The surface that the binder covered was a patch of aromatic and aliphatic side chains, drawn from strands, a helix and neighbouring loops, with a few polar and charged residues among them. It belonged to a COG2929 protein from an Anaerolineales bacterium.

Target sequence: MNEIYHYQGINFEWDAEKDYHNQKKHGVQFRSACDLFFDPFLMTDEDWFVEGERRHHVIGITKNWQIMFVAFVWRGETIRLISARIATNIERKRYERG

Starting minibinder, 66 residues: DESRKERLERFLRSFAVNALYLYHNYEREAEKASDDEKEEIFAKFLRKLEELKRERREAKEELLND

This is the structural model for those sequences.
């Protein structure tokens, strides 16, 4: 079942079962991860293309001061979340170096 | 009525997602374009991105000059 979430003028969506499994596995709700797209220091990962569909990876910080790693794809103008987790130590250091 | 300071802060928070949309739109245009058009499309994207970065720099400076 797809969930749709309008946040700060942006349309986000995700699969509800993936959100549930993501929460159990990583302790992160997709809704909470949407806030990271409004981190002024959001960093993109250099791996921008996967066969068949462009998959984007971003690293940013949320209001709760957690640095997150988020995978998404475009659905028209909607951002569809694929996974969200806390950044690894290596990813955090890259984000902090900027 | 939103204050000028609040508008600048909201712009700064939205910078990254706005940059993501610029890149997304560039990729869609370039994918459909002929080779002759691709260079112009990329140059336009770079100009828009540079403009967005300039606005970010100006907003940061304005918020620091209380």
């Amino acid at each position: 079942m797809n969930e749709i979430y309008h946040y700060q003028g942006i349309n986000f969506e995700w699969d509800a079962e993936k959100d549930y499994h993501n929460q159990k596995k990583h302790g992160v709700q997709f809704r909470s991860a949407c806030d990271l797209f409004f981190d002024p220091f959001l960093m993109t990962d250099e791996d921008w293309f996967v066969e068949g569909e462009r998959r984007h990876h971003v690293i940013g910080i949320t209001k709760n001061w957690q640095i997150m790693f988020v995978a998404f794809v475009w659905r028209g103008e909607t951002i569809r979340l694929i996974s969200a987790r806390i950044a690894t130590n290596i990813e955090r250091k890259r984000y902090e170096r900027g | 009525d939103e204050s000028r300071k609040e508008r600048l802060e909201r712009f700064l928070r939205s910078f990254a997602v706005n940059a993501l949309y610029l890149y997304h739109n560039y990729e869609r245009e370039a994918e459909k374009a002929s080779d002759d058009e691709k260079e112009e499309i990329f140059a336009k994207f770079l100009r828009k991105l540079e403009e967005l970065k300039r606005e970010r720099r100006e907003a940061k400076e304005e918020l620091l000059n209380d």

All structures, and all verdicts on whether a replacement raised, lowered or preserved binding, were computed rather than measured.

The binder met the target with its first helix. Its Arg13 lay against target Phe38, Ala16 against target Leu42, Val17 against target Ile10 and Phe38, and Leu20 against target Phe37 and Phe72. Binder Tyr21 and His24 both rested on target Trp74 and hydrogen-bonded to the target backbone, at Glu77 and Gly76 respectively. Each trial modified the best design so far, called the reference, and was compared with it.

Trial 1 combined Glu27Asp, Glu31Ala and Ser34Gly, under which the interface was predicted to become stronger. Binder Glu27 had formed a salt bridge with target Arg54, whereas the shorter aspartate only grazed that residue. Binder positions 31 and 34 had no lasting contact before or after. The salt bridge therefore seemed dispensable, although the contacts did not explain the gain. All three replacements entered the reference.

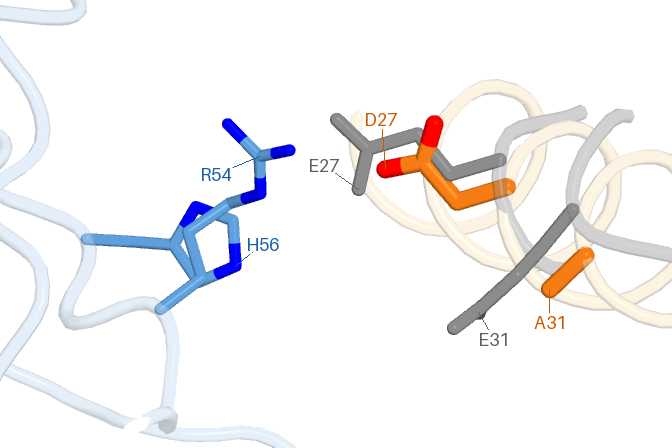
Glu27Asp and Glu31Ala with target Arg54 and His56, showing old side chains in gray, new ones in orange and target residues in blue. Throughout, dashed lines are the polar contacts of just the one model drawn; some don't hold up in repeat predictions, and the text doesn't count them.

In trial 2, owing to Ser14His, the modelled complex strengthened. The small serine had scarcely reached target Phe38. Histidine settled against that ring and hydrogen-bonded to the backbone of target Gln8. An imidazole offers both a flat face and polar nitrogens, which probably suited a spot between an aromatic side chain and an accessible backbone. His14 was carried forward.

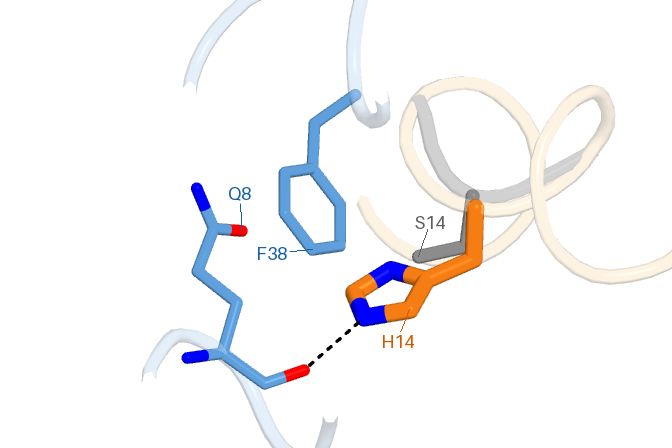
Ser14His beside target Gln8 and Phe38.

Introduced together in trial 3, Arg13Leu and His24Thr gave a predicted affinity that was severely compromised. Binder Arg13 had brushed target Gln8, Phe37, Phe38 and Asp39, while binder His24 had engaged target Trp74 and the Gly76 backbone. The variant could not be placed reliably on the target. Threonine may have been too short to stand in for histidine, but either replacement could have been responsible, and neither was kept.

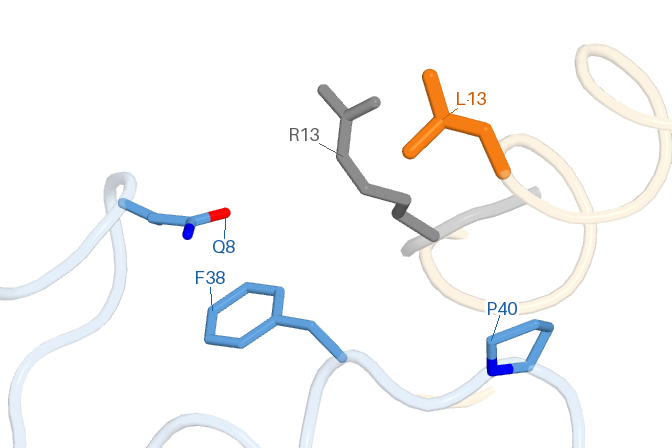
Arg13Leu with target Gln8, Phe38 and Pro40.

In trial 4, the form carrying Tyr23Glu and Arg28Val was computed to perform better than the reference. Binder position 23 stayed clear of the target with either side chain, and valine gave up the salt bridge between binder Arg28 and target Glu77. Once again an improvement accompanied the loss of a charge pair, with no new contact to account for it. Exposed salt bridges often contribute little, because water competes for both charges. Both replacements were adopted.

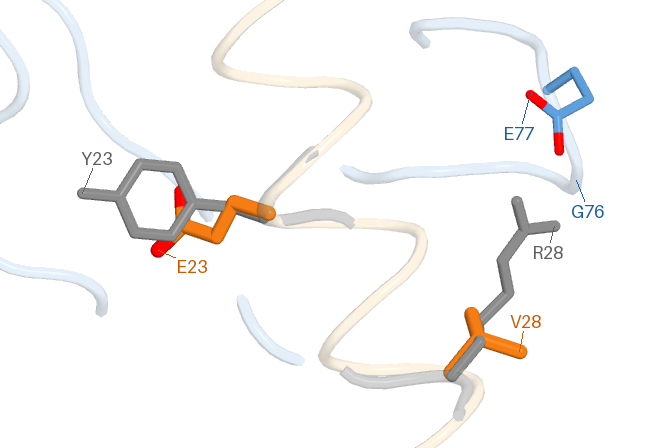
Arg28Val and Tyr23Glu with target Gly76 and Glu77.

Trial 5 changed the binder by Val17Met, Leu20Val and Asp27Gly. What followed for predicted binding was a large impairment. Binder Val17 had fitted against target Ile10 and Phe38, and binder Leu20 against target Phe37, Phe72 and Trp74, while binder Asp27 had no regular partner. No trustworthy bound arrangement emerged. Reshaping the hydrophobic face could have spoiled the fit, and glycine could have loosened the helix. The reference stood.

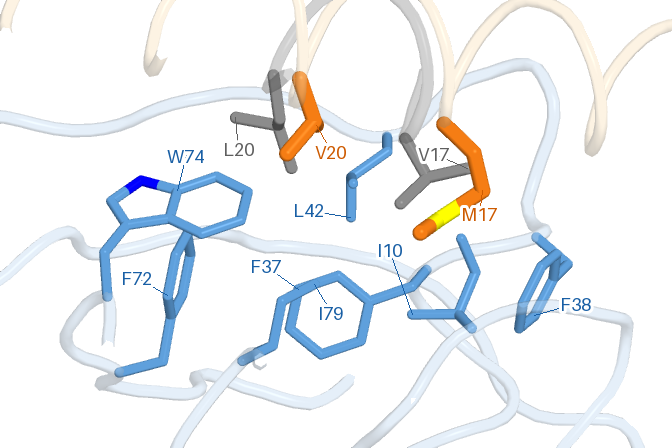
Leu20Val and Val17Met, overlaid on the earlier design's pose, with target Ile10, Phe37, Phe38, Phe72 and Trp74.

With Leu20Val alone, in trial 6, expected affinity was greatly diminished versus the reference. The binder again lacked a dependable position on the target, so this replacement was sufficient to cause a loss like the preceding one. Valine is shorter than leucine and branches next to the backbone, so it probably fell short of the target's aromatic cluster and suited the helix less well. Leu20 stayed.

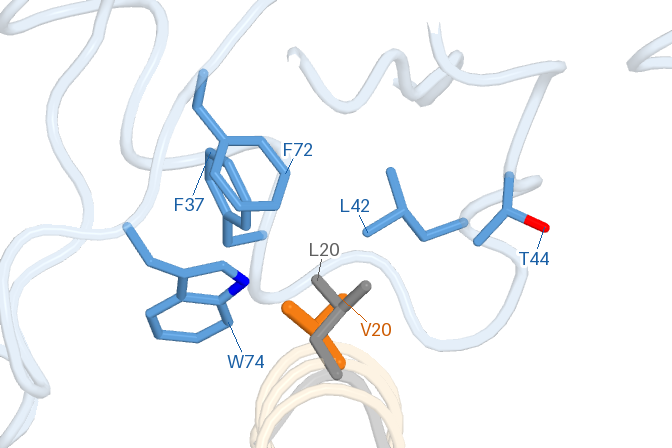
Leu20Val among target Phe37, Leu42, Thr44, Phe72 and Trp74.

Under Arg13Leu, Tyr21Leu and His24Val, in trial 7, the interface was predicted to become much weaker. Binder Tyr21 had lain against target Ile10, Trp74 and Glu77, with binder His24 alongside, whereas binder Arg13 had made only glancing contacts. The new contacts could not be established. Aliphatic side chains cannot reproduce the hydrogen bonds from positions 21 and 24 to the target backbone, which was a plausible cost, though not an isolated one. The variant was dropped.

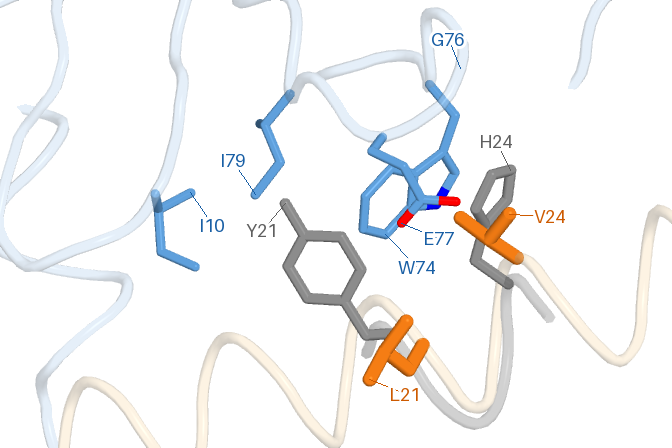
Tyr21Leu and His24Val, superposed on the earlier design's pose, with target Ile10, Trp74, Gly76, Glu77 and Ile79.

Trial 8 paired Arg13Trp with His14Asn, and the modelled complex weakened sharply. Binder His14 had leaned on target Gln8 and Phe38, and binder Arg13 had skimmed the same region. No convincing binding mode was found for the variant. Asparagine lacks the ring that had met target Phe38, and tryptophan may have been awkward to accommodate, but their effects could not be separated. Neither was retained.

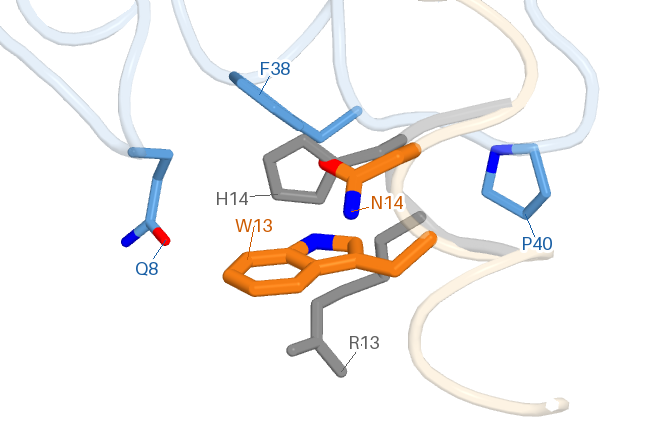
Arg13Trp and His14Asn near target Gln8, Phe38 and Pro40.

Introduced in trial 9, Ala16Trp gave a much lower predicted affinity. Alanine had touched target Leu42, whereas tryptophan lay against target Pro40 and Leu42 and hydrogen-bonded to their backbone. Binder Arg13 also gained contact with target Phe38, and binder Arg56 bonded to the backbone of target Pro40. These additions did not explain the loss. The rigid indole may have strained the fit, so a busier interface was not necessarily a better one. The reference was unchanged.

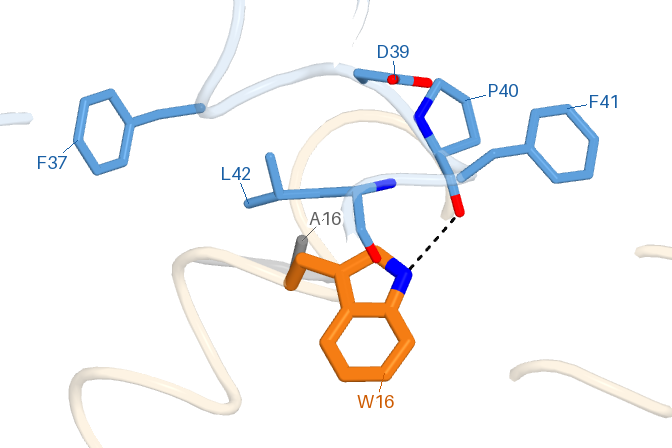
Ala16Trp with target Phe37, Asp39, Pro40, Phe41 and Leu42.

In trial 10, the form with His14Tyr, Ala16Asn and His24Trp was computed to perform far worse than the reference. The original side chains had met target Gln8 and Phe38, target Leu42, and target Trp74 and Gly76, respectively. Where the variant sat remained uncertain. Larger rings at both ends of the binding face, or a polar amide beside a leucine, might have interfered. None was carried forward.

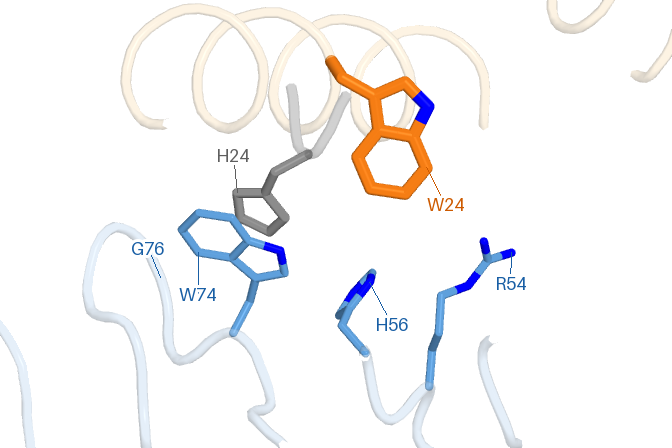
His24Trp, laid onto the earlier design's pose, with target Arg54, His56, Trp74 and Gly76.

Trial 11 changed the binder by Ala16Lys, and what followed was an enhancement of predicted binding. Lysine preserved the contact with target Leu42 and extended it to target Pro40 and Phe41. No salt bridge appeared, so the benefit probably came from its methylene chain lying along this nonpolar stretch of loop. Unlike tryptophan, a slender, flexible side chain could adapt to the surface while leaving its charge in water. Lys16 joined the reference.

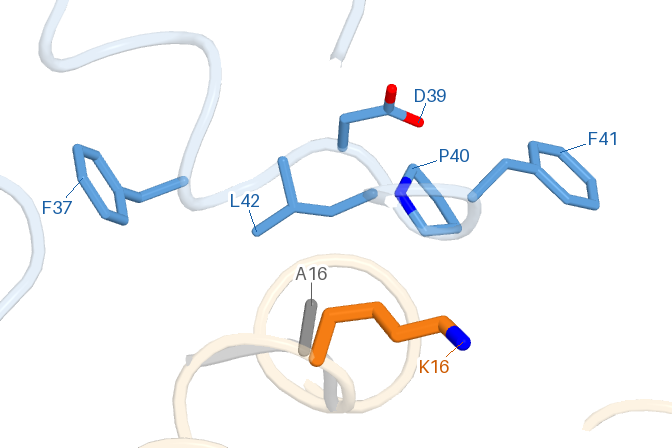
Ala16Lys with target Phe37, Asp39, Pro40, Phe41 and Leu42.

With Tyr21Met and Asp35Gly, in trial 12, expected affinity remained about that of the reference. Methionine still met target Trp74 and Glu77, but lacked tyrosine's contacts with target Ile10 and Ile79 and its backbone hydrogen bond. Binder Leu20 also lost touch with target Phe37 and Trp74. Position 35, in the binder's second helix, had no stable contact in either form. Without a gain, the pair was set aside.

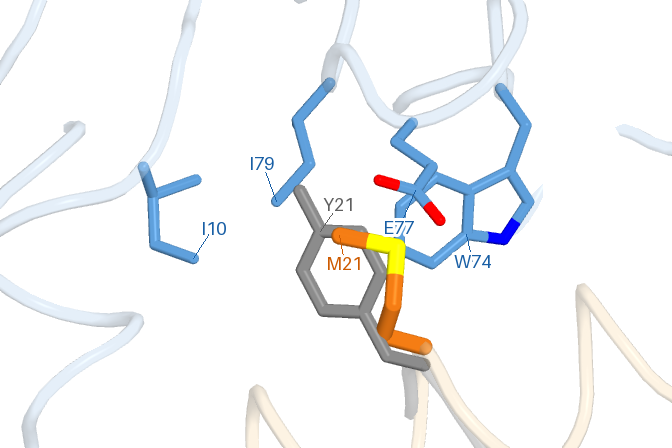
Tyr21Met with target Ile10, Trp74, Glu77 and Ile79.

Under Glu2Met and Tyr21Met, in trial 13, the modelled interface became neither appreciably stronger nor weaker. Binder position 2 did not engage the target before or after. The changes around binder Met21 and Leu20 recurred, and binder Asn25 gained a hydrogen bond to target Glu77. That bond may have compensated somewhat, although the previous variant had held level without it. The reference stood.

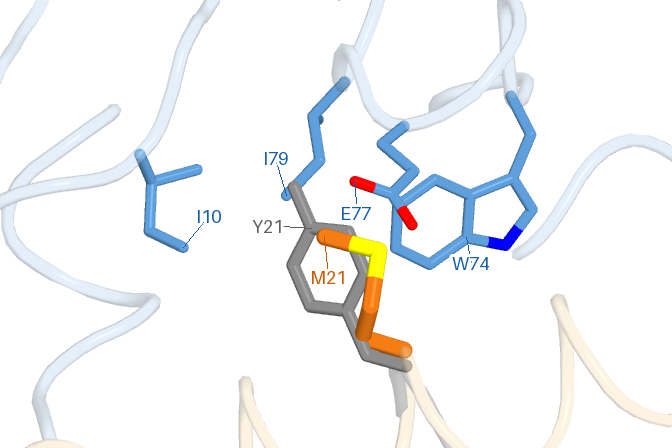
Target Ile10, Trp74, Glu77 and Ile79 around Tyr21Met.

In trial 14, Tyr21Met by itself left the predicted complex about as strong as before. The contacts shifted as in trial 13, and the result argued against a hidden rescue by either companion replacement. Methionine's pliable, sulfur-containing chain often sits well on aromatic rings, and its contact with target Trp74 may have been enough. The tyrosine hydrogen bond thus appeared inessential, though Tyr21 remained in the reference.

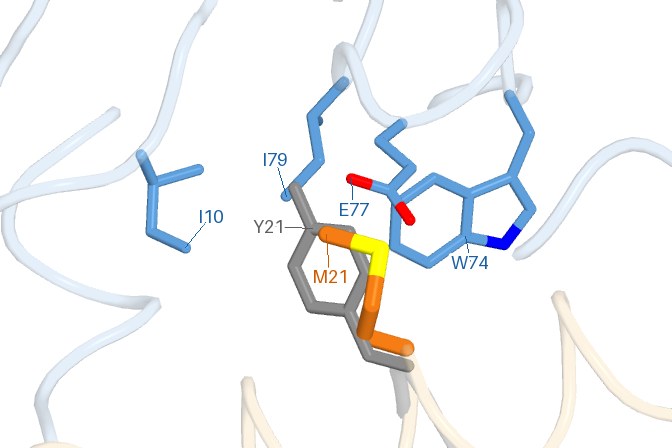
Tyr21Met beside target Ile10, Trp74, Glu77 and Ile79.

Introduced in trial 15, Lys53Glu gave a computed affinity that was essentially conserved. Neither side chain at this site in the binder's second helix held any contact with the target, which probably explained why reversing the charge mattered so little. Binder His14 parted from target Gln8 at no evident cost. The replacement was not adopted.

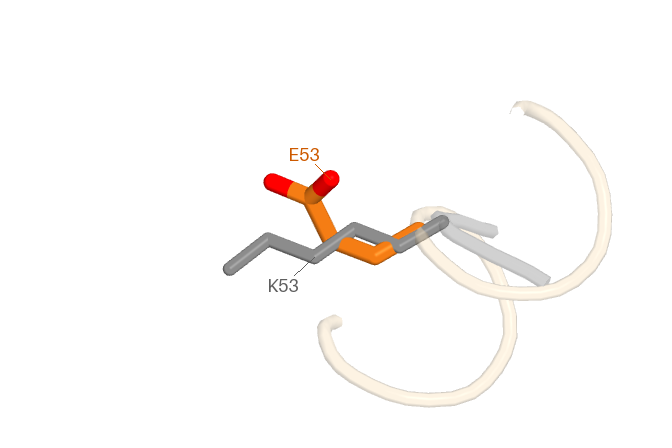
Lys53Glu, with no target residue near enough to be drawn.

In trial 16, the form bearing Asn25Arg and Lys44Asp was predicted to perform worse than the reference. Binder Asn25 had lacked a consistent partner, and arginine now formed a salt bridge with target Glu77. Binder position 44 remained out of contact, while binder Leu20 lost its hold on target Trp74. The charge pair may have come at the expense of hydrophobic fit. Both replacements were discarded.

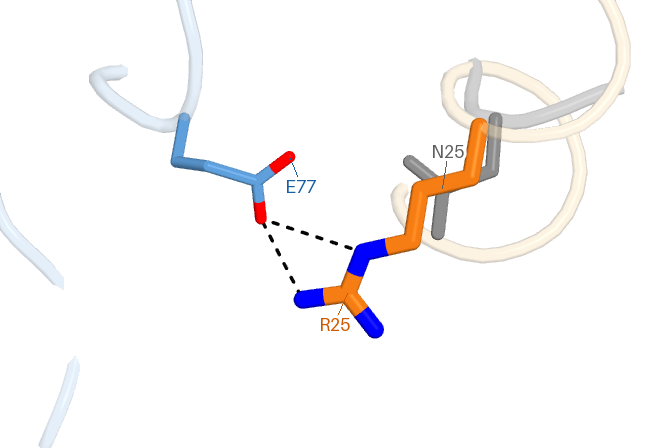
Asn25Arg with target Glu77.

Trial 17 changed the binder by Asn25Arg alone, and a large impairment of predicted binding followed. The salt bridge to target Glu77 formed again, but this time binder Leu20 lost nothing, so the contacts left the decline unexplained. Arginine was evidently unfavorable by itself, perhaps because immobilizing and desolvating the charges cost more than their pairing returned. The reference kept Asn25.

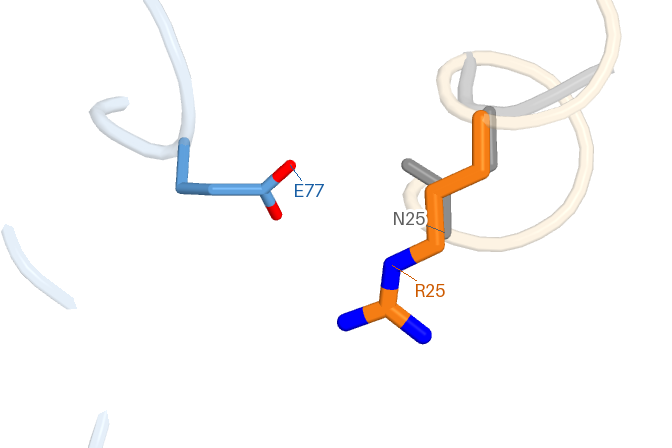
Target Glu77 beside Asn25Arg.

The best design overall was the reference established in trial 11, carrying Ser14His, Ala16Lys, Tyr23Glu, Glu27Asp, Arg28Val, Glu31Ala and Ser34Gly. It was predicted to bind far better than the starting design, with moderate confidence in its modelled interface.

Final sequence: DESRKERLERFLRHFKVNALYLEHNYDVEAAKAGDDEKEEIFAKFLRKLEELKRERREAKEELLND

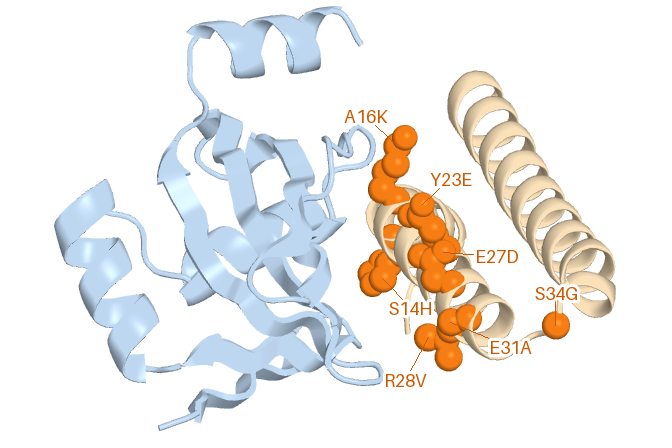
The whole final complex, with the target in pale blue, the binder in pale orange and side chains that differ from the start as orange spheres.

The predictions favored a helix that presented well-fitted nonpolar surfaces to the target's aromatic patch. At its centre, binder Val17 covered target Ile10, Phe37 and Phe38, and binder position 20 needed leucine rather than valine against target Phe37 and Trp74. At one end, histidine was preferred to serine at binder position 14, joining binder Arg13 on target Phe38, and flexible lysine at position 16 suited target Pro40, Phe41 and Leu42. At the other, binder position 21 accepted tyrosine or methionine on target Trp74, while binder His24 combined contact with that ring and a hydrogen bond to the target Gly76 backbone. Keeping binder Arg13, Val17 and His24 looked prudent, although they had been replaced only in combinations. The predictions did not require salt bridges to target Arg54 or Glu77, and they argued against shortening binder Leu20, placing a bulky indole at position 16 or adding arginine at position 25.